Student: The target is a GNAT family N-acetyltransferase from Bacillota, with this sequence: MKIRLFEENDIKPIYELLKNELGYEVDYSLFVLRVEEMIKNNYLINVACIENKVVGFIGIEVSYVFELPKQIMRVNALAVDKNYQNKGIGKHLIQEVEKYAKTNNMAAITLNSGISRKTAHIFYEKQGYSKKGYSFIKYLK

The starting minibinder is: SKNFKKMNRKEVFEELKQLLREVFEEQGIKDPKLFEEVLKKVEKKLGGVDPDKFKSEKDLLFFLYDVAEPYGVMDVNHIN

Backbone model:
């Protein structure tokens, strides 16, 4: 298994992972434009590959916040192909971005996970993450 | 700070079984043979553990994670 920065040819495999593993409903052409904007705006994407197949990815962004003295990393998505789930791919993906955050002297790594995503909550708590509060959303139309 | 009722081994097993059912539902896994296989492993591993160590739902979930993760049913998928 190899973890590397995403390349343009990975956009389609990542889209398929989002659809198949997370029920992502955004149209492909809009997704491509979204990824292009993400990369322009301090997003980083790593992929996990087995025999040149993309079997997982993690998307993160780096920013400043008012409450901490250094940059933080926000994990925005993590998905692993269901046919490769017994290989610790999700753990390796998160550990690689944690290493990157430590190497760059970031203050924290943050994420949101839905209230009903019990498996994800366990996974992150096993990796040393703590629940800190609620996330609130208001959809604008 | 919630009261977590002290449980005997049978009660711990039933809680772990229910949590495993919830994990399968959340992950969309419809495989009764895999469920029973994982559950048998949970029961076997529980037999070597003092039930008094389970003092919170977190203790149950961590135990379940350690037993079930090798079967690929505890992997993470999330989007913010």
């Amino acid at each position: 298994m190899k973890i590397r920065l995403f390349e343009e040819n990975d956009i389609k495999p990542i889209y398929e992972l989002l659809k198949n593993e997370l029920g992502y409903e955004v149209d492909y052409s809009l997704f491509v434009l979204r990824v292009e904007e993400m990369i322009k705006n301090n997003y980083l994407i790593n992929v996990a590959c087995i025999e040149n197949k993309v079997v997982g990815f993690i998307g993160i962004e780096v920013s400043y916040v008012f409450e901490l003295p250094k940059q933080i990393m926000r994990v925005n998505a993590l998905a692993v192909d269901k046919n490769y789930q017994n290989k610790g791919i999700g753990k390796h993906l998160i550990q690689e971005v944690e290493k990157y955050a430590k190497t760059n002297n970031m203050a924290a790594i943050t994420l949101n996970s839905g209230i009903s995503r019990k498996t994800a909550h366990i996974f992150y708590e096993k990796q040393g993450y703590s629940k800190k509060g609620y996330s609130f959303i208001k959809y604008l139309k | 700070s919630k009261n977590f009722k002290k449980m005997n081994r049978k009660e711990v097993f039933e809680e772990l079984k229910q949590l495993l059912r919830e994990v399968f539902e959340e992950q969309g896994i419809k495989d009764p043979k895999l469920f029973e296989e994982v559950l048998k492993k949970v029961e076997k591993k529980l037999g070597g553990v003092d039930p008094d160590k389970f003092k919170s739902e977190k203790d149950l979930l961590f135990f379940l994670y350690d037993v079930a993760e090798p079967y690929g049913v505890m992997d993470v998928n999330h989007i913010n």

The structures and the effects of all mutations are computed predictions, not measurements.

What's the binding outcome of E26A?

Tutor: No meaningful shift is predicted. In binder helix 1, E26 rests against target R117, K118 and T119, hydrogen bonding to the latter two. Alanine gives that up, but binder V23 and D75 pick up contacts with target T119, which may compensate. The starting design remains the parent, the best so far on which each mutant is built.

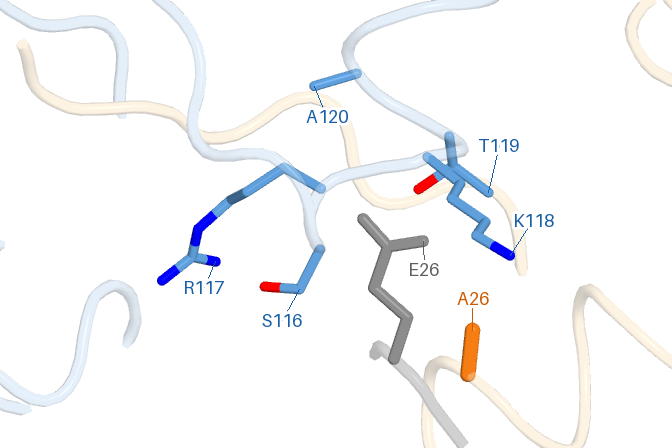
E26A beside target R117, K118 and T119, with the old side chain gray, the new one orange and target residues blue. Dashes in these pictures mark polar contacts in a single prediction; some don't hold up in repeat predictions, and the text doesn't count them.

Student: Is the D75N mutant a stronger or weaker binder than the parent?

Tutor: Neither, it's predicted to be about on par. In the binder's C-terminal loop, D75 lies against target Q85. The neutral asparagine instead makes a backbone hydrogen bond to target T119, so the charge seems dispensable in this pose.

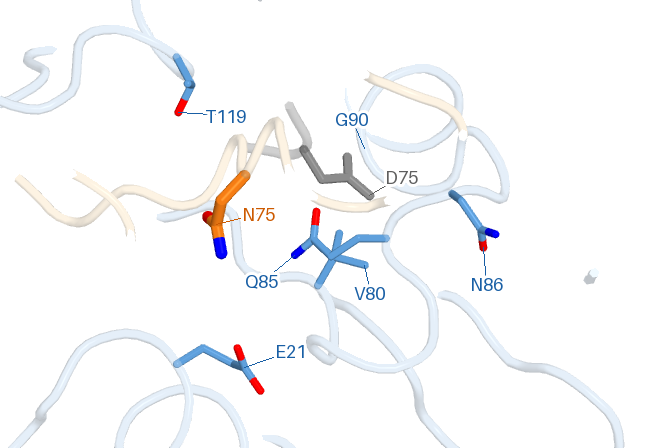
D75N with target Q85, N86 and T119.

Student: How do K58T and D75S together affect recognition of the target?

Tutor: Predicted recognition looks essentially the same. Threonine removes a salt bridge from binder helix 3 to target E125, while serine leaves target Q85 and bonds through its backbone to T119 and A120. The loss and gain may cancel, or both may matter little.

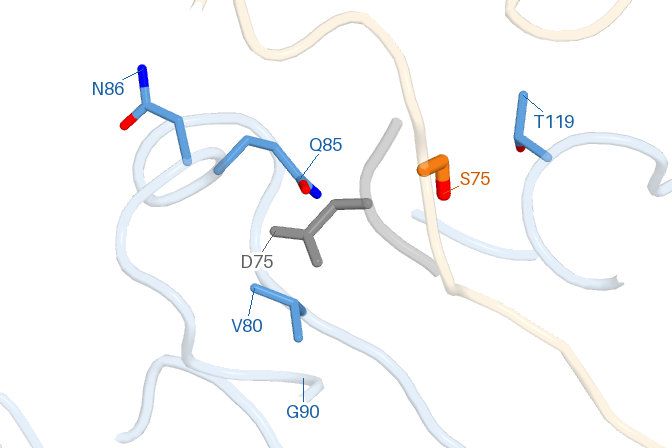
D75S with target Q85, N86 and T119.

Student: What comes of V23H with N80L?

Tutor: A reduction in predicted binding. Binder V23 only grazes target T119, but the terminal N80 hydrogen bonds with target V75, N76 and N112. Leucine has no amide for side-chain hydrogen bonds, a plausible cost. However, the mutant can't be placed reliably, and either mutation could be responsible.

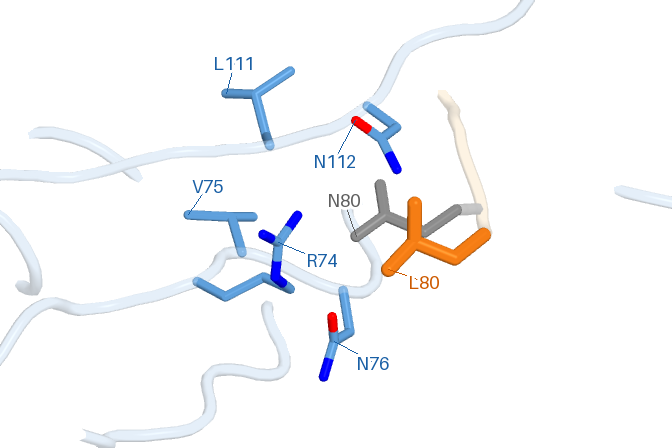
N80L near target V75, N76 and N112.

Student: Do D66A and D75E make a stronger or weaker binder?

Tutor: Weaker, by prediction. Alanine can't keep the salt bridge from D66 in binder helix 3 to target K126, and glutamate lengthens the side chain beside target Q85. The resulting pose is uncertain, so contacts can't tell us which matters.

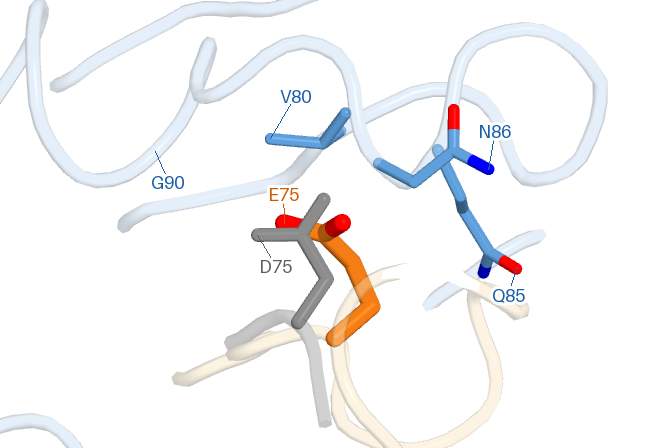
D75E near target V80, Q85 and N86.

Student: Could you help me understand what E26G does to recognition?

Tutor: It's essentially unchanged in the prediction. Glycine drops the glutamate's hydrogen bonds and only brushes target S116, while binder V23, Q27 and D75 make new contacts with target T119. As with alanine, other residues appear to cover the loss.

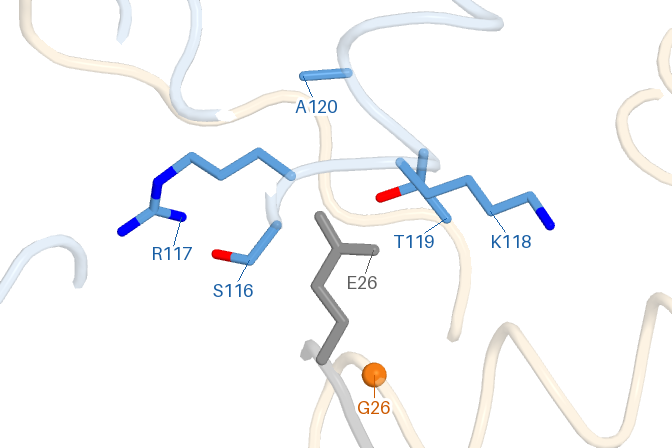
E26G alongside target S116 through A120.

Student: What's the outcome of D66Q plus G72T?

Tutor: A large predicted reduction, with no dependable pose. Glutamine removes the charge paired with target K126. Binder G72 skims target Q85 and N86, and a branched threonine might restrict the loop there. Either could contribute, and the starting design is still the parent.

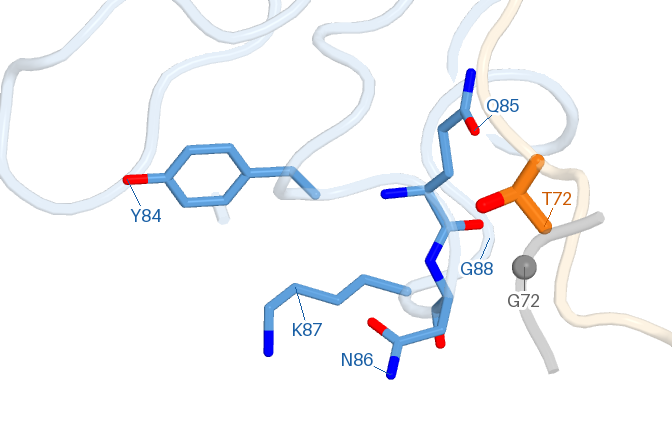
G72T, overlaid on the parent's pose, near target Q85, N86 and K87.

Student: Is the mutant with V76P and N77S stronger or weaker?

Tutor: Stronger, as modelled. In the binder loop, V76 touches target L78, A120, F123 and Y124; proline sits against L78, G90 and F123. Serine gives up the asparagine's contacts with target L22 and R117, pairs backbone to backbone with V80 and leans on Q85.

The pose shifts too, letting binder E69 form a salt bridge with target K91 and binder Y65 a hydrogen bond with target Q127. Proline may stiffen the loop in a suitable shape, but the credit belongs to the pair. Both carry forward into the new parent.

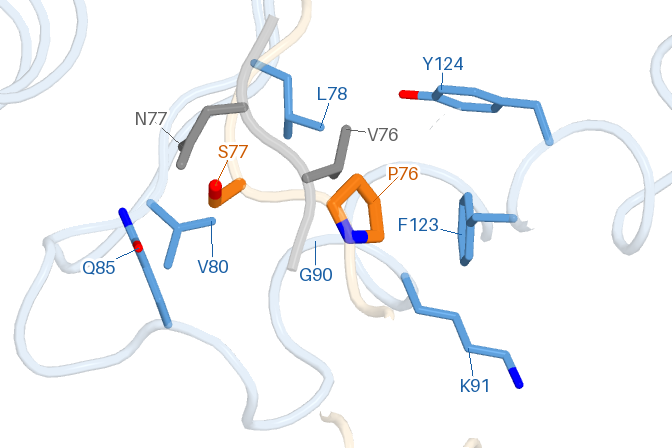
V76P and N77S among target L78, V80, Q85, G90 and F123.

Student: How does E57Y affect recognition?

Tutor: Recognition is predicted to suffer. E57, in binder helix 3, forms a salt bridge with target K118, whereas the uncharged tyrosine finds no lasting partner. The pose moves and binder L61 also loses that lysine, suggesting the charge pair helps position this parent.

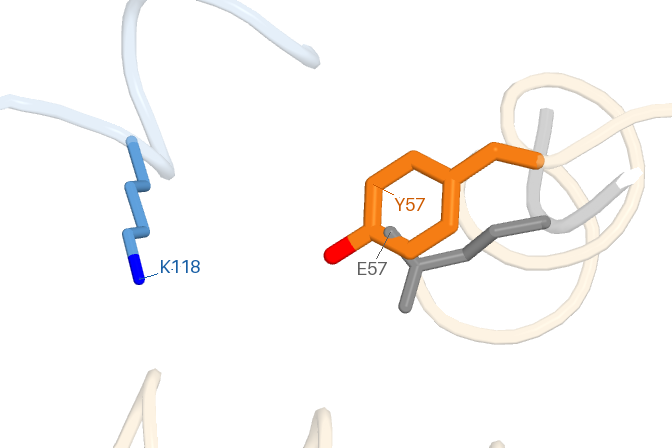
E57Y beside target K118.

Student: What happens to binding with Y65Q and I79W?

Tutor: A large reduction is predicted. Y65 in binder helix 3 covers target I122, F123 and K126, while I79 in the loop fits against target V75, A77, L78 and L111. Glutamine removes an aromatic surface and tryptophan may be too bulky, but without a trustworthy pose both explanations are tentative.

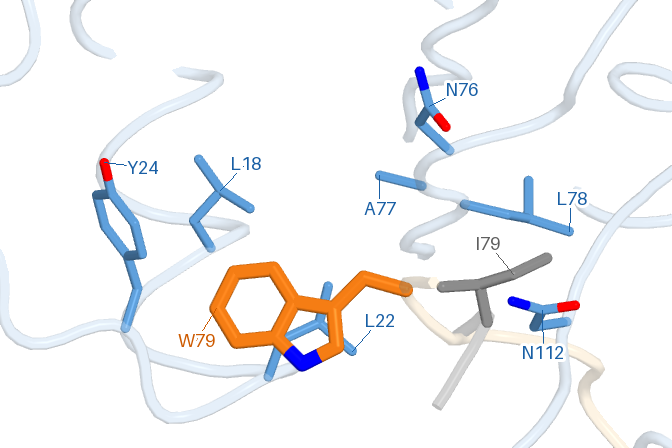
I79W near target L22, Y24, A77 and L78.

Student: Is K17E stronger or weaker than the parent?

Tutor: Neither, their predicted binding is similar. This position in binder helix 1 makes no persistent target contact with either charge, which probably explains the tolerance.

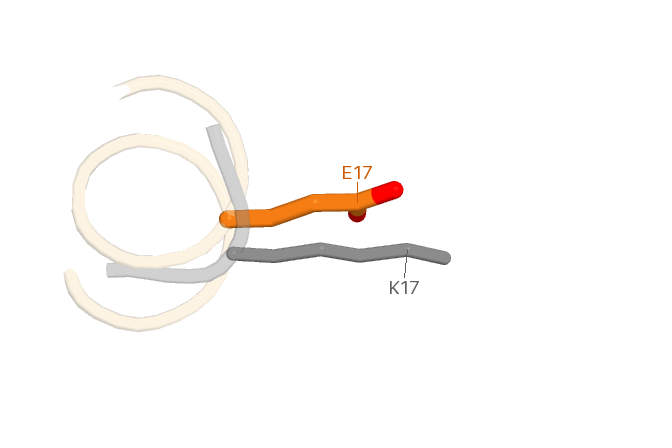
K17E, with no target residue near enough to draw.

Student: What do G72H and M74F do for recognition?

Tutor: Predicted recognition improves. Where the binder's glycine hardly reaches target N86 and K87, histidine lies against both and G88, with a backbone hydrogen bond to N86. Phenylalanine keeps the methionine's partners, target T119 and I122, but offers a more rigid surface. Either may help seat the loop, and both join the parent.

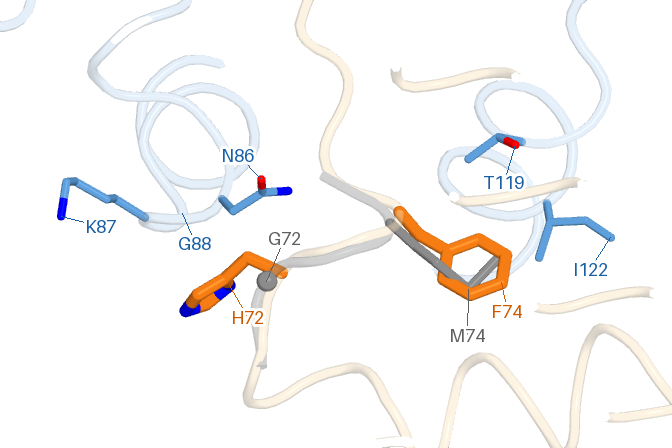
G72H and M74F with target N86, K87, G88, T119 and I122.

Student: What's the binding outcome of Q27A with F74L?

Tutor: A predicted reduction. Alanine in binder helix 1 loses the glutamine's contact with target T119. Leucine still touches target T119 but no longer I122, and binder D75 loses contacts with target G88 and K91. The smaller side chains may leave this region underfilled, though their effects can't be separated.

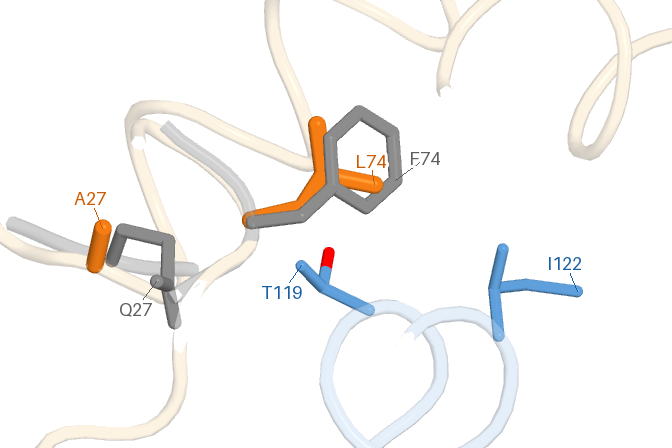
Q27A and F74L near target T119 and I122.

Student: Does L61G give a stronger or weaker binder?

Tutor: Stronger, according to the prediction. L61 in binder helix 3 sits against target K118 and I122, while glycine scarcely reaches I122. Binder L19, from helix 1, now meets both, and binder D75 adds a bond to the backbone of target K87, although binder E57 loses its salt bridge. Glycine usually destabilizes helices, but here it may make room for a better fit. L61G carries forward.

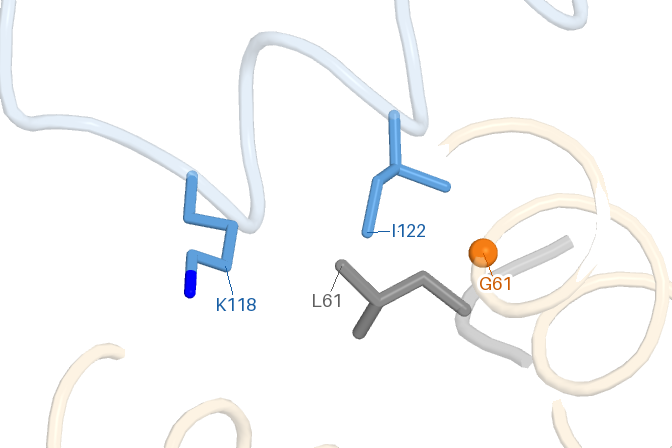
L61G facing target K118 and I122.

Student: How does recognition respond to L19R and D66N?

Tutor: It's expected to suffer badly. Arginine loses the leucine's packing on target K118 and I122, and its positive charge may be unwelcome near the lysine, whose salt bridge to binder E22 also disappears. Asparagine turns the salt bridge with target K126 into a hydrogen bond. Both mutations are plausible causes.

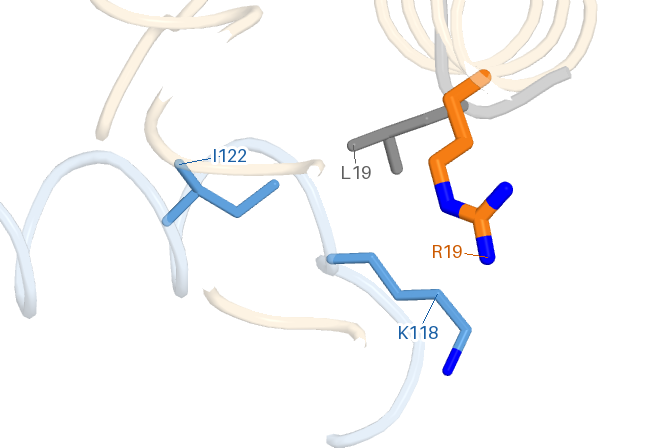
L19R near target K118 and I122.

Student: What results from F62M with D66Q?

Tutor: A large drop in predicted binding. In binder helix 3, methionine keeps the phenylalanine's contacts with target E125 and K126 and adds I122, while glutamine loses hold of K126. That points toward the missing salt bridge, though D66Q isn't tested alone.

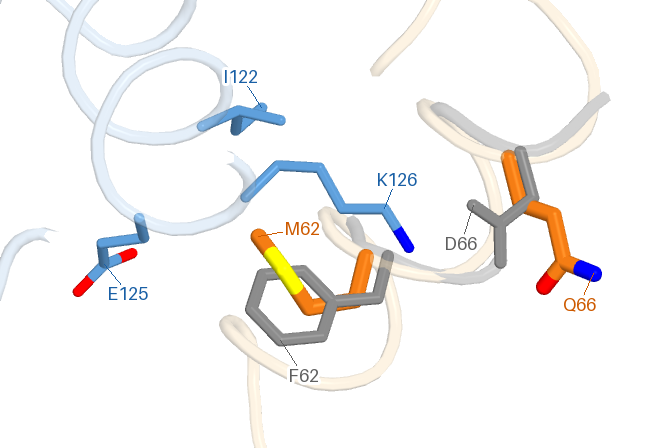
F62M and D66Q opposite target I122, E125 and K126.

Student: Is the mutant with D75E and S77F stronger or weaker?

Tutor: Weaker, as computed. In this parent, binder D75 hydrogen bonds to the target backbone from K87 through K91, where a loop enters a helix and exposed NH groups suit a carboxylate. The longer glutamate gains target N86 but loses the bonds to I89 and K91, suggesting a poorer fit. Phenylalanine keeps the serine's backbone pairing with target V80 and adds packing there, though its bulk could also play a part.

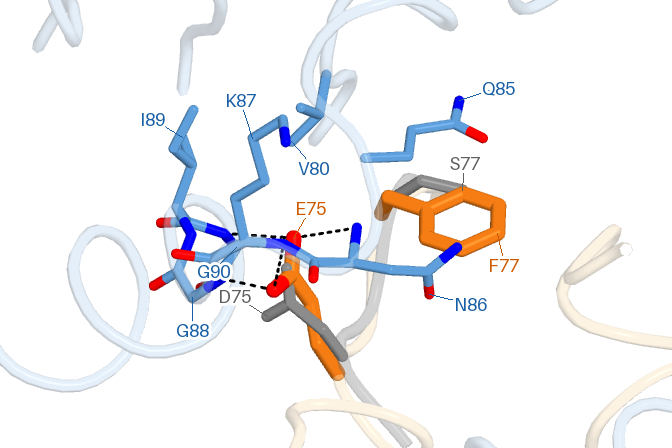
D75E and S77F with target V80 and Q85 through G90.

Student: What effect do E22R and S77Y have on recognition?

Tutor: Predicted recognition stays about the same, so the parent is kept. In binder helix 1, arginine replaces the salt bridge to target K118 with a close like charge, perhaps offset by its hydrogen bond to target S116 and the return of binder E57's salt bridge. Tyrosine preserves the backbone pairing with target V80, so a large ring can apparently fit there.

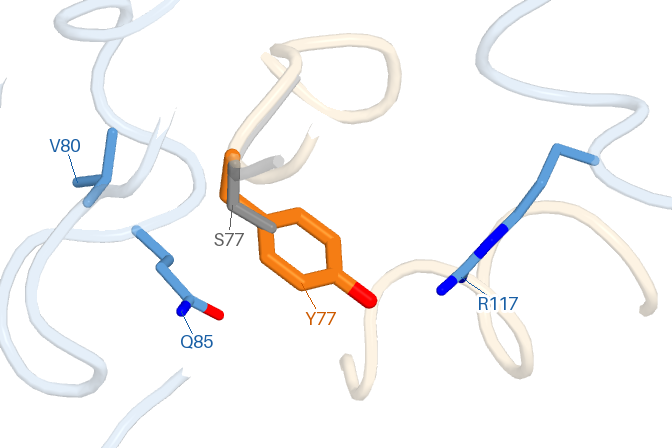
S77Y near target V80, Q85 and R117.

Student: Which design is best overall?

Tutor: The one carrying L61G, G72H, M74F, V76P and N77S. It has a confidently modelled interface and is predicted to bind far better than the start. Its sequence is: SKNFKKMNRKEVFEELKQLLREVFEEQGIKDPKLFEEVLKKVEKKLGGVDPDKFKSEKDLGFFLYDVAEPYHVFDPSHIN

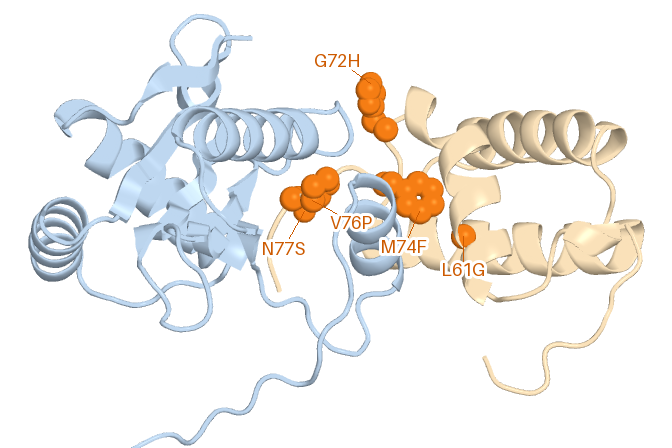
The whole final complex, with the target pale blue, the binder pale orange and side chains that differ from the start as orange spheres.

Student: So what does this target want from a binder?

Tutor: The predictions favor a closely fitted C-terminal loop. Binder H72 lies along target N86 to G88, and aromatic F74 covers target T119 and I122. Binder P76 meets target L78 and F123, while S77 pairs with target V80 through its backbone. These arrive in pairs, so their individual worth is unknown. The final pose also appears to suit a short carboxylate at binder position 75 and an aliphatic side chain at 79, against the target's strand.

On the binder's helices, they favor hydrophobic L19 on target K118 and I122, with tiny G61 apparently making room, and they retain aromatic F62 and Y65 around target K126. Acidic binder residues E22, D66 and E69 pair with target K118, K126 and K91, respectively.

The predictions argue most consistently against removing binder D66's charge: every such mutant fares worse, though each carries a second mutation. With the same caveat, avoid arginine at binder position 19, glutamate at 75, tryptophan at 79, and losing the ring at 65 or 74. By contrast, binder E26 is replaceable in the starting design despite its hydrogen bonds, so a well-connected residue isn't necessarily an essential one.